# Designing a nanobody against a bacterial HPt domain

The target is a bacterial protein containing an HPt (histidine phosphotransfer) domain.

Target sequence: MNFKVLGDKLGLDEDEYRELVSLFLDTGRADYALLKTAFSAGDARQVARRAHTINGAAGNMGIVNVHELAKRIERAAAENQLDSVSADVETLRELFDDIAGCVHA

Starting nanobody: EVQLVESGGGLVQPGGSLRLSCAASGFSFRILAMSWVRQAPGKGLEWVATILPRNGNTYYVDSVKGRFTISRDNAKKSLYLQMNSLRAEDTAVYYCARVYRFSGDPSDLDNIDHRGQGTLVTVSS

This is the structural model for those sequences.
């Protein structure tokens, strides 16, 4: 992930974008934990709610891979099709971990 | 540390105007959406207005549309609320609020992680 390029698209310098990503990680990982708990319990409504929040936050930051994945999970949950996105939920965790590694590097 | 300091509240007659200010420090102000929220006596917290950091798009609760204007000055790290045509029901403590995540619903108070101590607006004859 190229923080300078992503920041430039939002009119932010690299350090400002890194600060925004750190805030995104703090809340996004918390929302993901709630999403994962809801997913394991089969609670499609809560999965959709948590995925919606992640979807919007990532979209506003230009983090396209998280945005699109959360959107897919949100849609499946709204259609009560949680079984179809098991791999997507795990991939979402991996994407957050990758972003955390980039921020701390 | 994040600090938000509101000012500009006071006693005003119905139909009057006030301009609230908020001085922000301890974070890169221009990267985040900012909101005004208020709490009327004996009531819960109500979202009033939000302004986005870059494109400046604004959102308002229906009860204040056309009367209140939210604005920001990123260079001065300041948030403003121009309140016109004030009514008794606008009486509240007004808080400047930092929106640490913006998920597309400006009225969702869970989007807020910090607010100041507030400034009291009293609209009374």
């Amino acid at each position: 992930m190229n923080f300078k390029v992503l920041g430039d698209k939002l009119g932010l310098d690299e350090d400002e974008y890194r600060e925004l990503v750190s805030l995104f990680l703090d809340t996004g990982r918390a929302d993901y934990a709630l999403l994962k708990t809801a997913f394991s319990a089969g609670d499609a409504r809560q999965v959709a709610r948590r995925a919606h929040t992640i979807n919007g936050a990532a979209g506003n930051m230009g983090i396209v891979n998280v945005h699109e994945l959360a959107k897919r999970i949100e849609r499946a949950a709204a259609e009560n099709q949680l079984d179809s996105v098991s791999a997507d939920v795990e991939t979402l965790r991996e994407l957050f971990d990758d972003i955390a590694g980039c921020v701390h590097a | 540390e994040v600090q938000l300091v509101e000012s500009g509240g006071g006693l005003v007659q119905p139909g009057g105007s006030l301009r609230l200010s908020c001085a922000a420090s301890g974070f890169s102000f221009r990267i985040l959406a900012m909101s005004w929220v208020r709490q009327a006596p004996g009531k819960g917290l109500e979202w009033v207005a939000t302004i986005l950091p870059r494109n400046g798009n604004t959102y308002y609760v229906d009860s204040v549309k056309g009367r209140f204007t939210i604005s920001r000055d990123n260079a001065k790290k300041s948030l403003y609320l121009q309140m016109n045509s004030l009514r008794a029901e606008d009486t509240a403590v007004y808080y400047c609020a930092r929106v640490y995540r913006f998920s597309g619903d400006p009225s969702d108070l869970d989007n807020i992680d910090h607010r100041g101590q507030g400034t009291l607006v009293t609209v009374s004859s």

The target's site is mostly helical, with hydrophobic Leu10, Leu20, Leu23, Phe24, Ala57 and Met61, polar Thr27, and acidic Glu16 and Glu19. A loop adds Gly11, Leu12 and Asp13.

All structures and outcomes here are computed predictions, untested by experiment. Numbering runs sequentially along each chain, without an antibody scheme. Each trial makes swaps in the binding loops (CDRs) of the working design, the best nanobody so far. At first this is the starting nanobody, which has no reliable predicted position on the target.

## 1. Asn57Asp

Would you expect Asn57Asp to destabilise the complex? No, predicted stability stays about the same. The swap puts a negative charge in CDR2 with little change of shape. Neither version is placed with confidence, so there are no contacts to compare. The starting nanobody remains the working design.

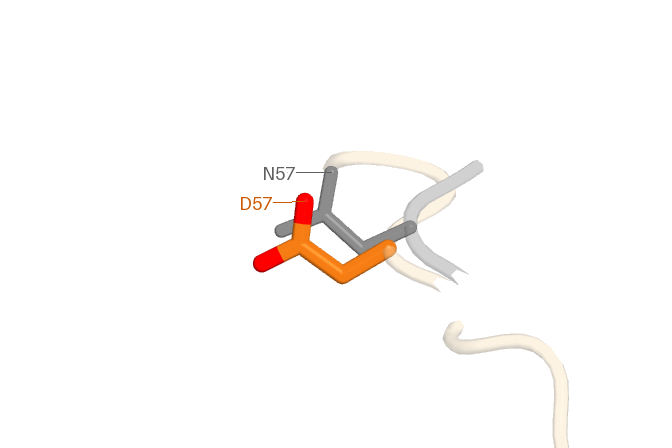
Asn57Asp, with the old side chain gray and the new one orange; target residues, blue in close-ups, are too distant to appear. Throughout, dashed lines are the polar contacts of just the one model drawn; a bond that most other predictions lack is treated as absent in the text.

## 2. Ile31Arg and Phe102Asn

What is expected to happen to binding if Ile31Arg and Phe102Asn go in together? Predicted binding decreases. Hydrophobic side chains in CDR1 and CDR3 become charged and polar, respectively. This may remove useful packing surface, but without a dependable pose, neither swap can be singled out. Both are dropped.

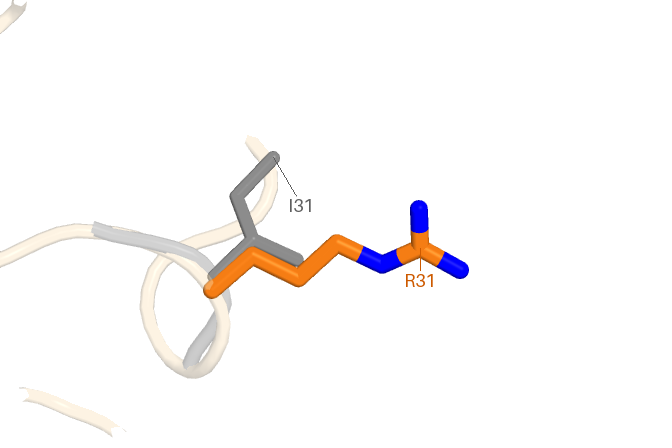
Ile31Arg, with the old binder laid onto the new pose and no target residue near enough to draw.

## 3. Leu32Phe and Tyr100Asn

Relative to the working design, would Leu32Phe with Tyr100Asn raise or lower predicted binding? Lower it, most likely. CDR1 gains an aromatic ring while CDR3 loses one. The nanobody's placement stays uncertain, so contacts offer no explanation, and the pair is set aside.

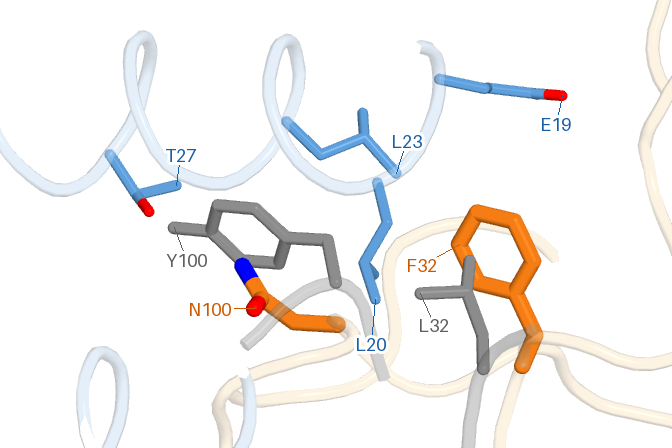
Leu32Phe and Tyr100Asn, with target Glu19, Leu20, Leu23 and Thr27.

## 4. Ser103Lys

Is Ser103Lys likely to destabilise the complex? Yes, the complex is predicted to be less stable. A small CDR3 side chain becomes long and positively charged, but neither version docks reliably enough to show why that hurts. Ser103 stays.

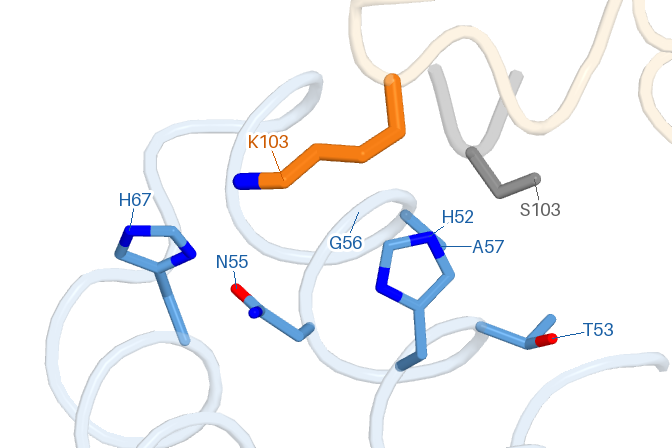
Ser103Lys, with target His52, Thr53, Asn55, Gly56, Ala57 and His67.

## 5. Tyr100Asn and Asn111Ala

Suppose Tyr100Asn and Asn111Ala are introduced: what is the expected effect on binding? Predicted binding increases, and the nanobody now takes a defined position. In CDR3, Asn100 only grazes target Leu23 and Thr27, while Ala111 makes no lasting contact.

Such light contact suggests an indirect benefit, perhaps from removing a bulky ring or reshaping the loop. Neither swap is tested alone, so the credit belongs to the pair. Both enter the working design.

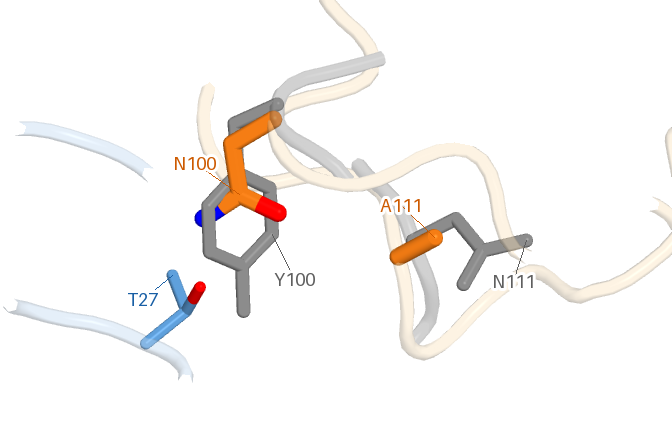
Tyr100Asn and Asn111Ala, with target Thr27.

## 6. Leu32Phe and Asn55Asp

Would Leu32Phe with Asn55Asp be expected to strengthen or weaken binding? Weaken it greatly, by prediction. Beforehand, binder Leu32 rests against target Leu23, and Asn55 in CDR2 has no steady partner. Afterwards, the pose is uncertain.

Both trials containing Leu32Phe have lost ground, suggesting that a rigid ring fits poorly here, although each includes another swap. Neither change is kept.

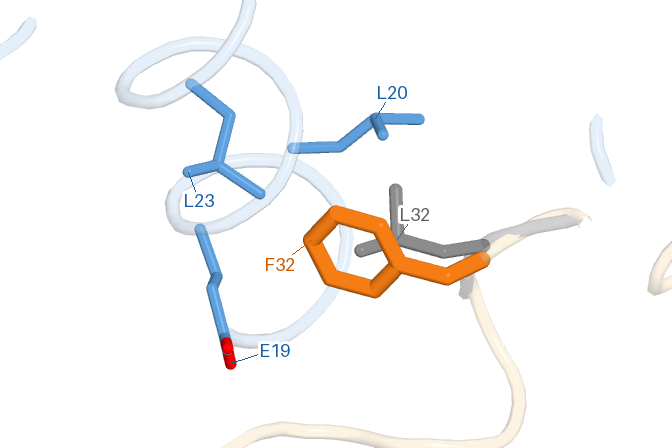
Leu32Phe laid onto the earlier design's pose, with target Glu19, Leu20 and Leu23.

## 7. Arg101Pro

Would you expect Arg101Pro to destabilise the complex? No, the complex is likely stabilised. Arg101 in CDR3 lies against target Thr27 and Thr53 and forms a salt bridge with Asp31. Pro101 instead meets target Leu23, and the pose shifts.

Binder Phe102 gains packing against Leu23 and Phe24, and Asn100 gains a hydrogen bond to Thr27. Phe102 loses its backbone hydrogen bond to target Asn60, and binder Arg54 leaves Leu10. Proline restricts the backbone, which may present Phe102 to the hydrophobic patch well enough to outweigh these losses. Pro101 is carried forward.

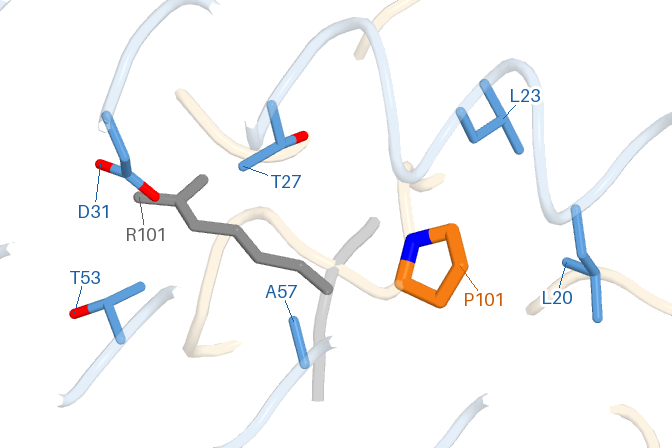
Arg101Pro, with target Leu20, Leu23, Thr27, Asp31, Thr53 and Ala57.

## 8. Phe27Leu and Asn100Asp

How is binding expected to respond to Phe27Leu with Asn100Asp? Predicted binding falls sharply, and no reliable pose remains. In the working design, binder Phe27 merely brushes target Glu19, while Asn100 hydrogen-bonds to target Thr27.

Aspartate replaces an amide with a charge that may be costly beside a hydrophobic surface. Phe27 might also support the shape of CDR1. These effects cannot be separated, and both swaps are dropped.

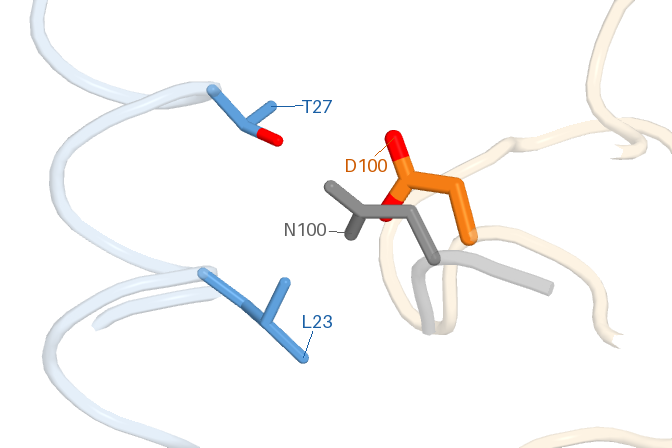
Asn100Asp, with target Leu23 and Thr27.

## 9. Ser28Arg and Arg30Lys

Should Ser28Arg with Arg30Lys raise or lower predicted binding? Lower it, most likely. In CDR1, Ser28 hydrogen-bonds to target Glu19 through both backbone and side chain. Arg30 forms a salt bridge with target Glu16 and a hydrogen bond to the backbone of Gly11.

Arg28 and Lys30 make salt bridges with Glu19 and Glu16, respectively, but those hydrogen bonds disappear. Among other changes, binder Ile31 leaves Leu12 and Glu16 and picks up Leu23. Precise hydrogen bonding may matter more here than extra positive charge. The working design stands.

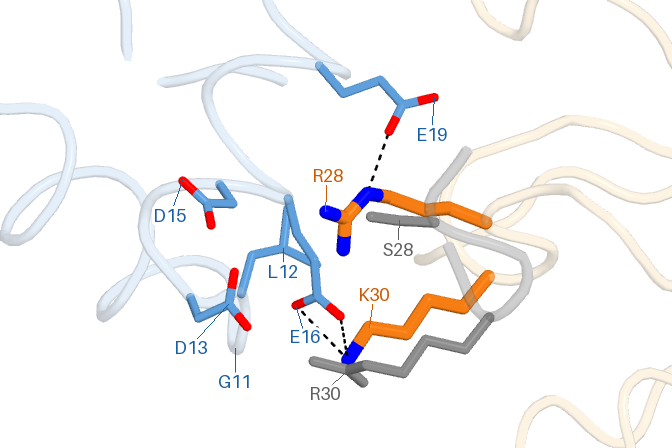
Ser28Arg and Arg30Lys, with target Gly11, Leu12, Asp13, Asp15, Glu16 and Glu19.

## 10. Ile31Met

Would Ile31Met destabilise the complex? Yes, the predicted loss is large. Binder Ile31 nestles against target Leu12, Glu16, Glu19 and Leu20, whereas the methionine variant cannot be placed confidently. Both side chains are hydrophobic, so shape probably matters: compact, branched isoleucine may fill a space that longer, flexible methionine fits badly. Ile31 stays.

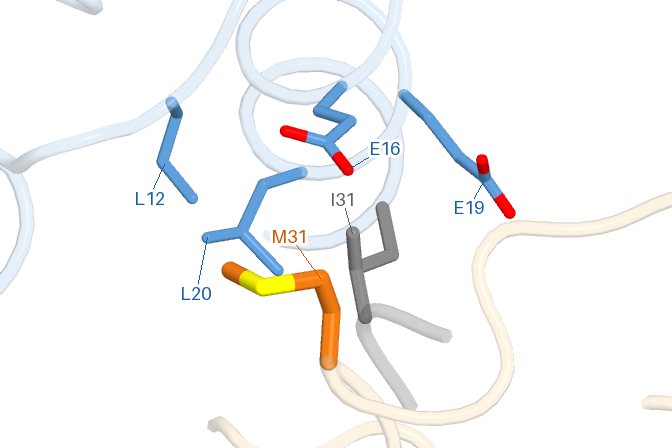
Ile31Met, with target Leu12, Glu16, Glu19 and Leu20.

## 11. Phe27Val and Ser28Arg

What happens to modelled binding with Phe27Val and Ser28Arg? It is predicted to drop steeply, and the pose becomes unreliable. Binder Phe27 only skims target Glu19, but Ser28 holds it with hydrogen bonds. Losing the serine may loosen that hold, and shrinking Phe27 may disturb CDR1 itself. Earlier swaps at both positions fit either reading. The pair is discarded.

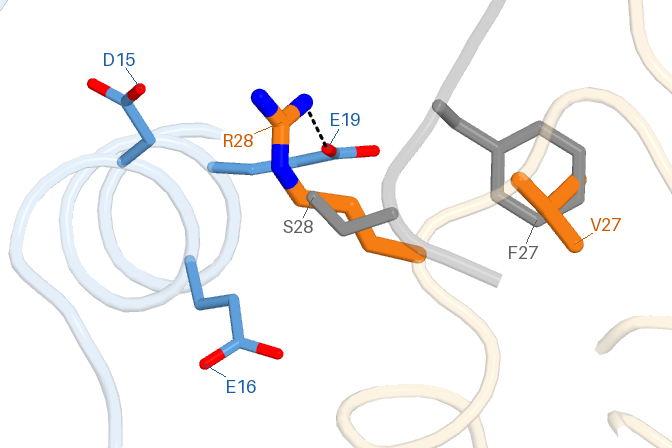
Ser28Arg and Phe27Val, with target Asp15, Glu16 and Glu19.

## 12. Phe102Ser

Compared with the working design, would Phe102Ser raise or lower computed binding? Most likely lower it, and by a lot. Binder Phe102 lies against target Leu23, Phe24, Thr27, Ala57 and Met61. Small, polar serine cannot cover this largely hydrophobic surface, and the variant has no convincing placement. This single swap points to the ring as an anchor, and Phe102 is retained.

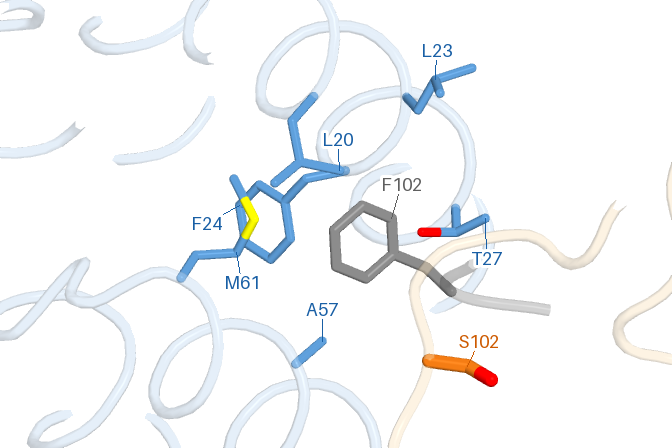
Phe102Ser, with target Leu20, Leu23, Phe24, Thr27, Ala57 and Met61.

## 13. Arg98Val and Asn100Tyr

Would you expect Arg98Val with Asn100Tyr to destabilise the complex? Yes, it is likely much less stable. Before the swaps, binder Arg98 lightly touches target Leu23 and Asn100 hydrogen-bonds to Thr27. After them, the pose is unresolved.

The starting nanobody also has Tyr100 and an uncertain pose, so the ring may be awkward here, though losing Arg98 could also unsettle CDR3. Neither swap is kept.

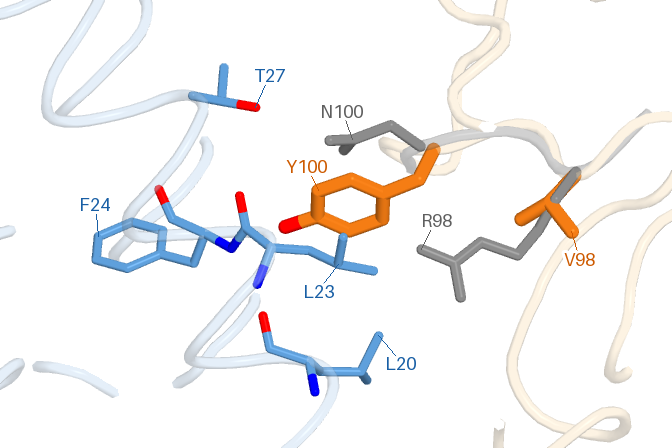
Asn100Tyr and Arg98Val laid onto the earlier design's pose, with target Leu20, Leu23, Phe24 and Thr27.

## 14. Leu52Glu and Ser103Leu

Suppose Leu52Glu and Ser103Leu go in: how is binding expected to change? Predicted binding increases. Binder Ser103 scarcely reaches target Thr27, whereas Leu103 packs against it. Position 52 in CDR2 has no consistent target contact as either residue.

Asn100 loses its hydrogen bond to Thr27, and Pro101 its packing on Leu23, so neither contact appears essential. The added nonpolar surface of Leu103 is a plausible source of the gain, but Glu52 could contribute indirectly. Both swaps join the working design.

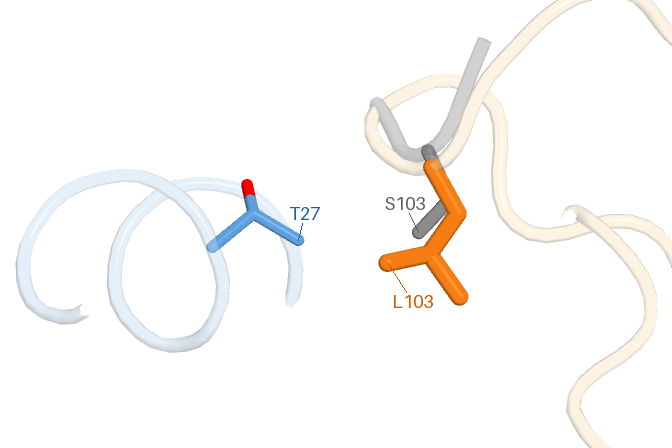
Ser103Leu, with target Thr27.

## 15. Asn100Tyr and Asp113Phe

Would Asn100Tyr with Asp113Phe raise or lower predicted binding? Lower it greatly, in all likelihood. In CDR3, Asn100 grazes target Leu23 and Thr27, and Asp113 grazes Leu23. Their replacements sit more closely, Tyr100 against Thr27 and Phe113 against Leu23, and binder Arg54 regains Leu10.

Leu103, however, loses its hold on Thr27. The rings may displace a better arrangement, though contacts alone do not explain so large a loss. The working design is unchanged.

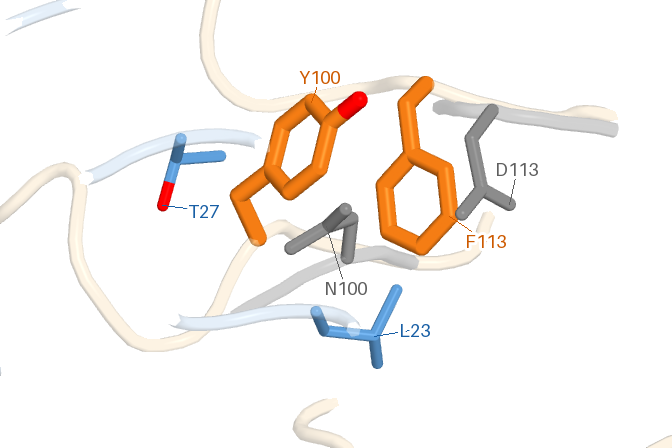
Asn100Tyr and Asp113Phe, with target Leu23 and Thr27.

## 16. Asn100Val and Phe102Met

Are Asn100Val and Phe102Met likely to destabilise the complex? Yes, modelled stability falls greatly. Binder Val100 presses on target Leu23, which Asn100 only brushes. But where Phe102 engages target Leu20, Leu23, Phe24, Thr27, Ala57 and Met61, Met102 holds no steady contact, and Leu103 also leaves Thr27.

Losing the ring is the likelier cause, in line with Phe102Ser, although valine may contribute. Both swaps are dropped.

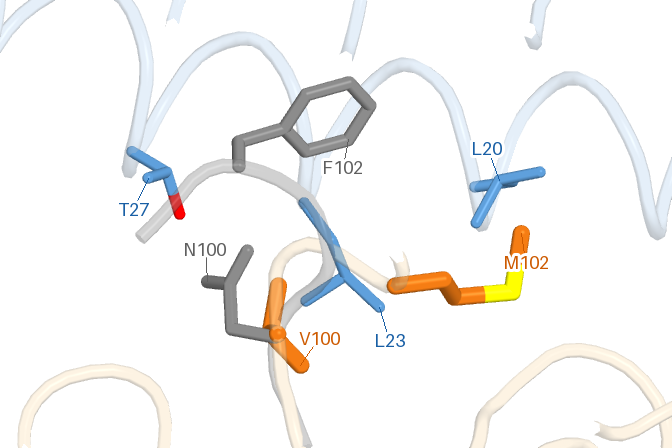
Phe102Met and Asn100Val, with the old binder laid onto the new pose beside target Leu20, Leu23 and Thr27.

## What this target wants from a binder

The best design comes from trial 14 and carries Leu52Glu, Tyr100Asn, Arg101Pro, Ser103Leu and Asn111Ala. It is predicted to bind far better than the starting nanobody, with moderate confidence in its interface.

Final sequence: EVQLVESGGGLVQPGGSLRLSCAASGFSFRILAMSWVRQAPGKGLEWVATIEPRNGNTYYVDSVKGRFTISRDNAKKSLYLQMNSLRAEDTAVYYCARVNPFLGDPSDLDAIDHRGQGTLVTVSS

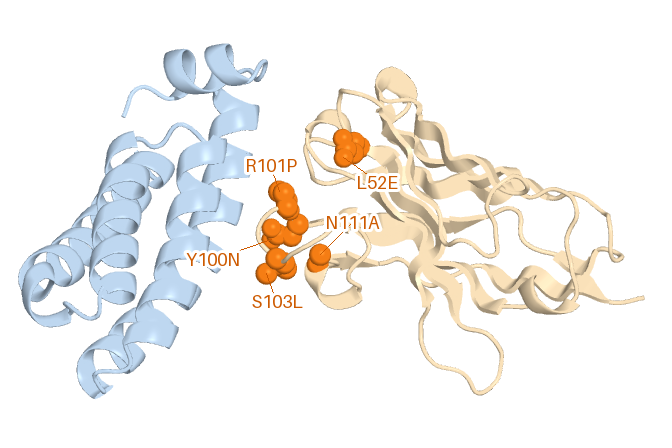
The whole final complex, with the target pale blue, the binder pale orange and side chains that differ from the start as orange spheres.

In CDR3, the predictions favor aromatic Phe102 on the target's hydrophobic patch around Leu23, Phe24 and Met61, with nonpolar Leu103 against Thr27. Pro101 probably helps by shaping the loop. Small, neutral Asn100 seems to suit its position, although it is only ever changed alongside another residue.

In CDR1, they favor Ser28 hydrogen-bonding to target Glu19, and Arg30 reaching both Glu16 and the Gly11 backbone. Branched aliphatic side chains supply the packing, with Ile31 against target Leu12, Glu16 and Glu19, and Leu32 against Leu23.

The predictions argue most directly against serine at binder position 102 and methionine at 31. Paired swaps also caution against methionine at 102, arginine at 28, phenylalanine at 32, smaller side chains at 27, and tyrosine, aspartate or valine at 100. Added charge or bulk is not favored where it comes at the expense of the CDR1 hydrogen bonds or the packing of Phe102 and Leu103.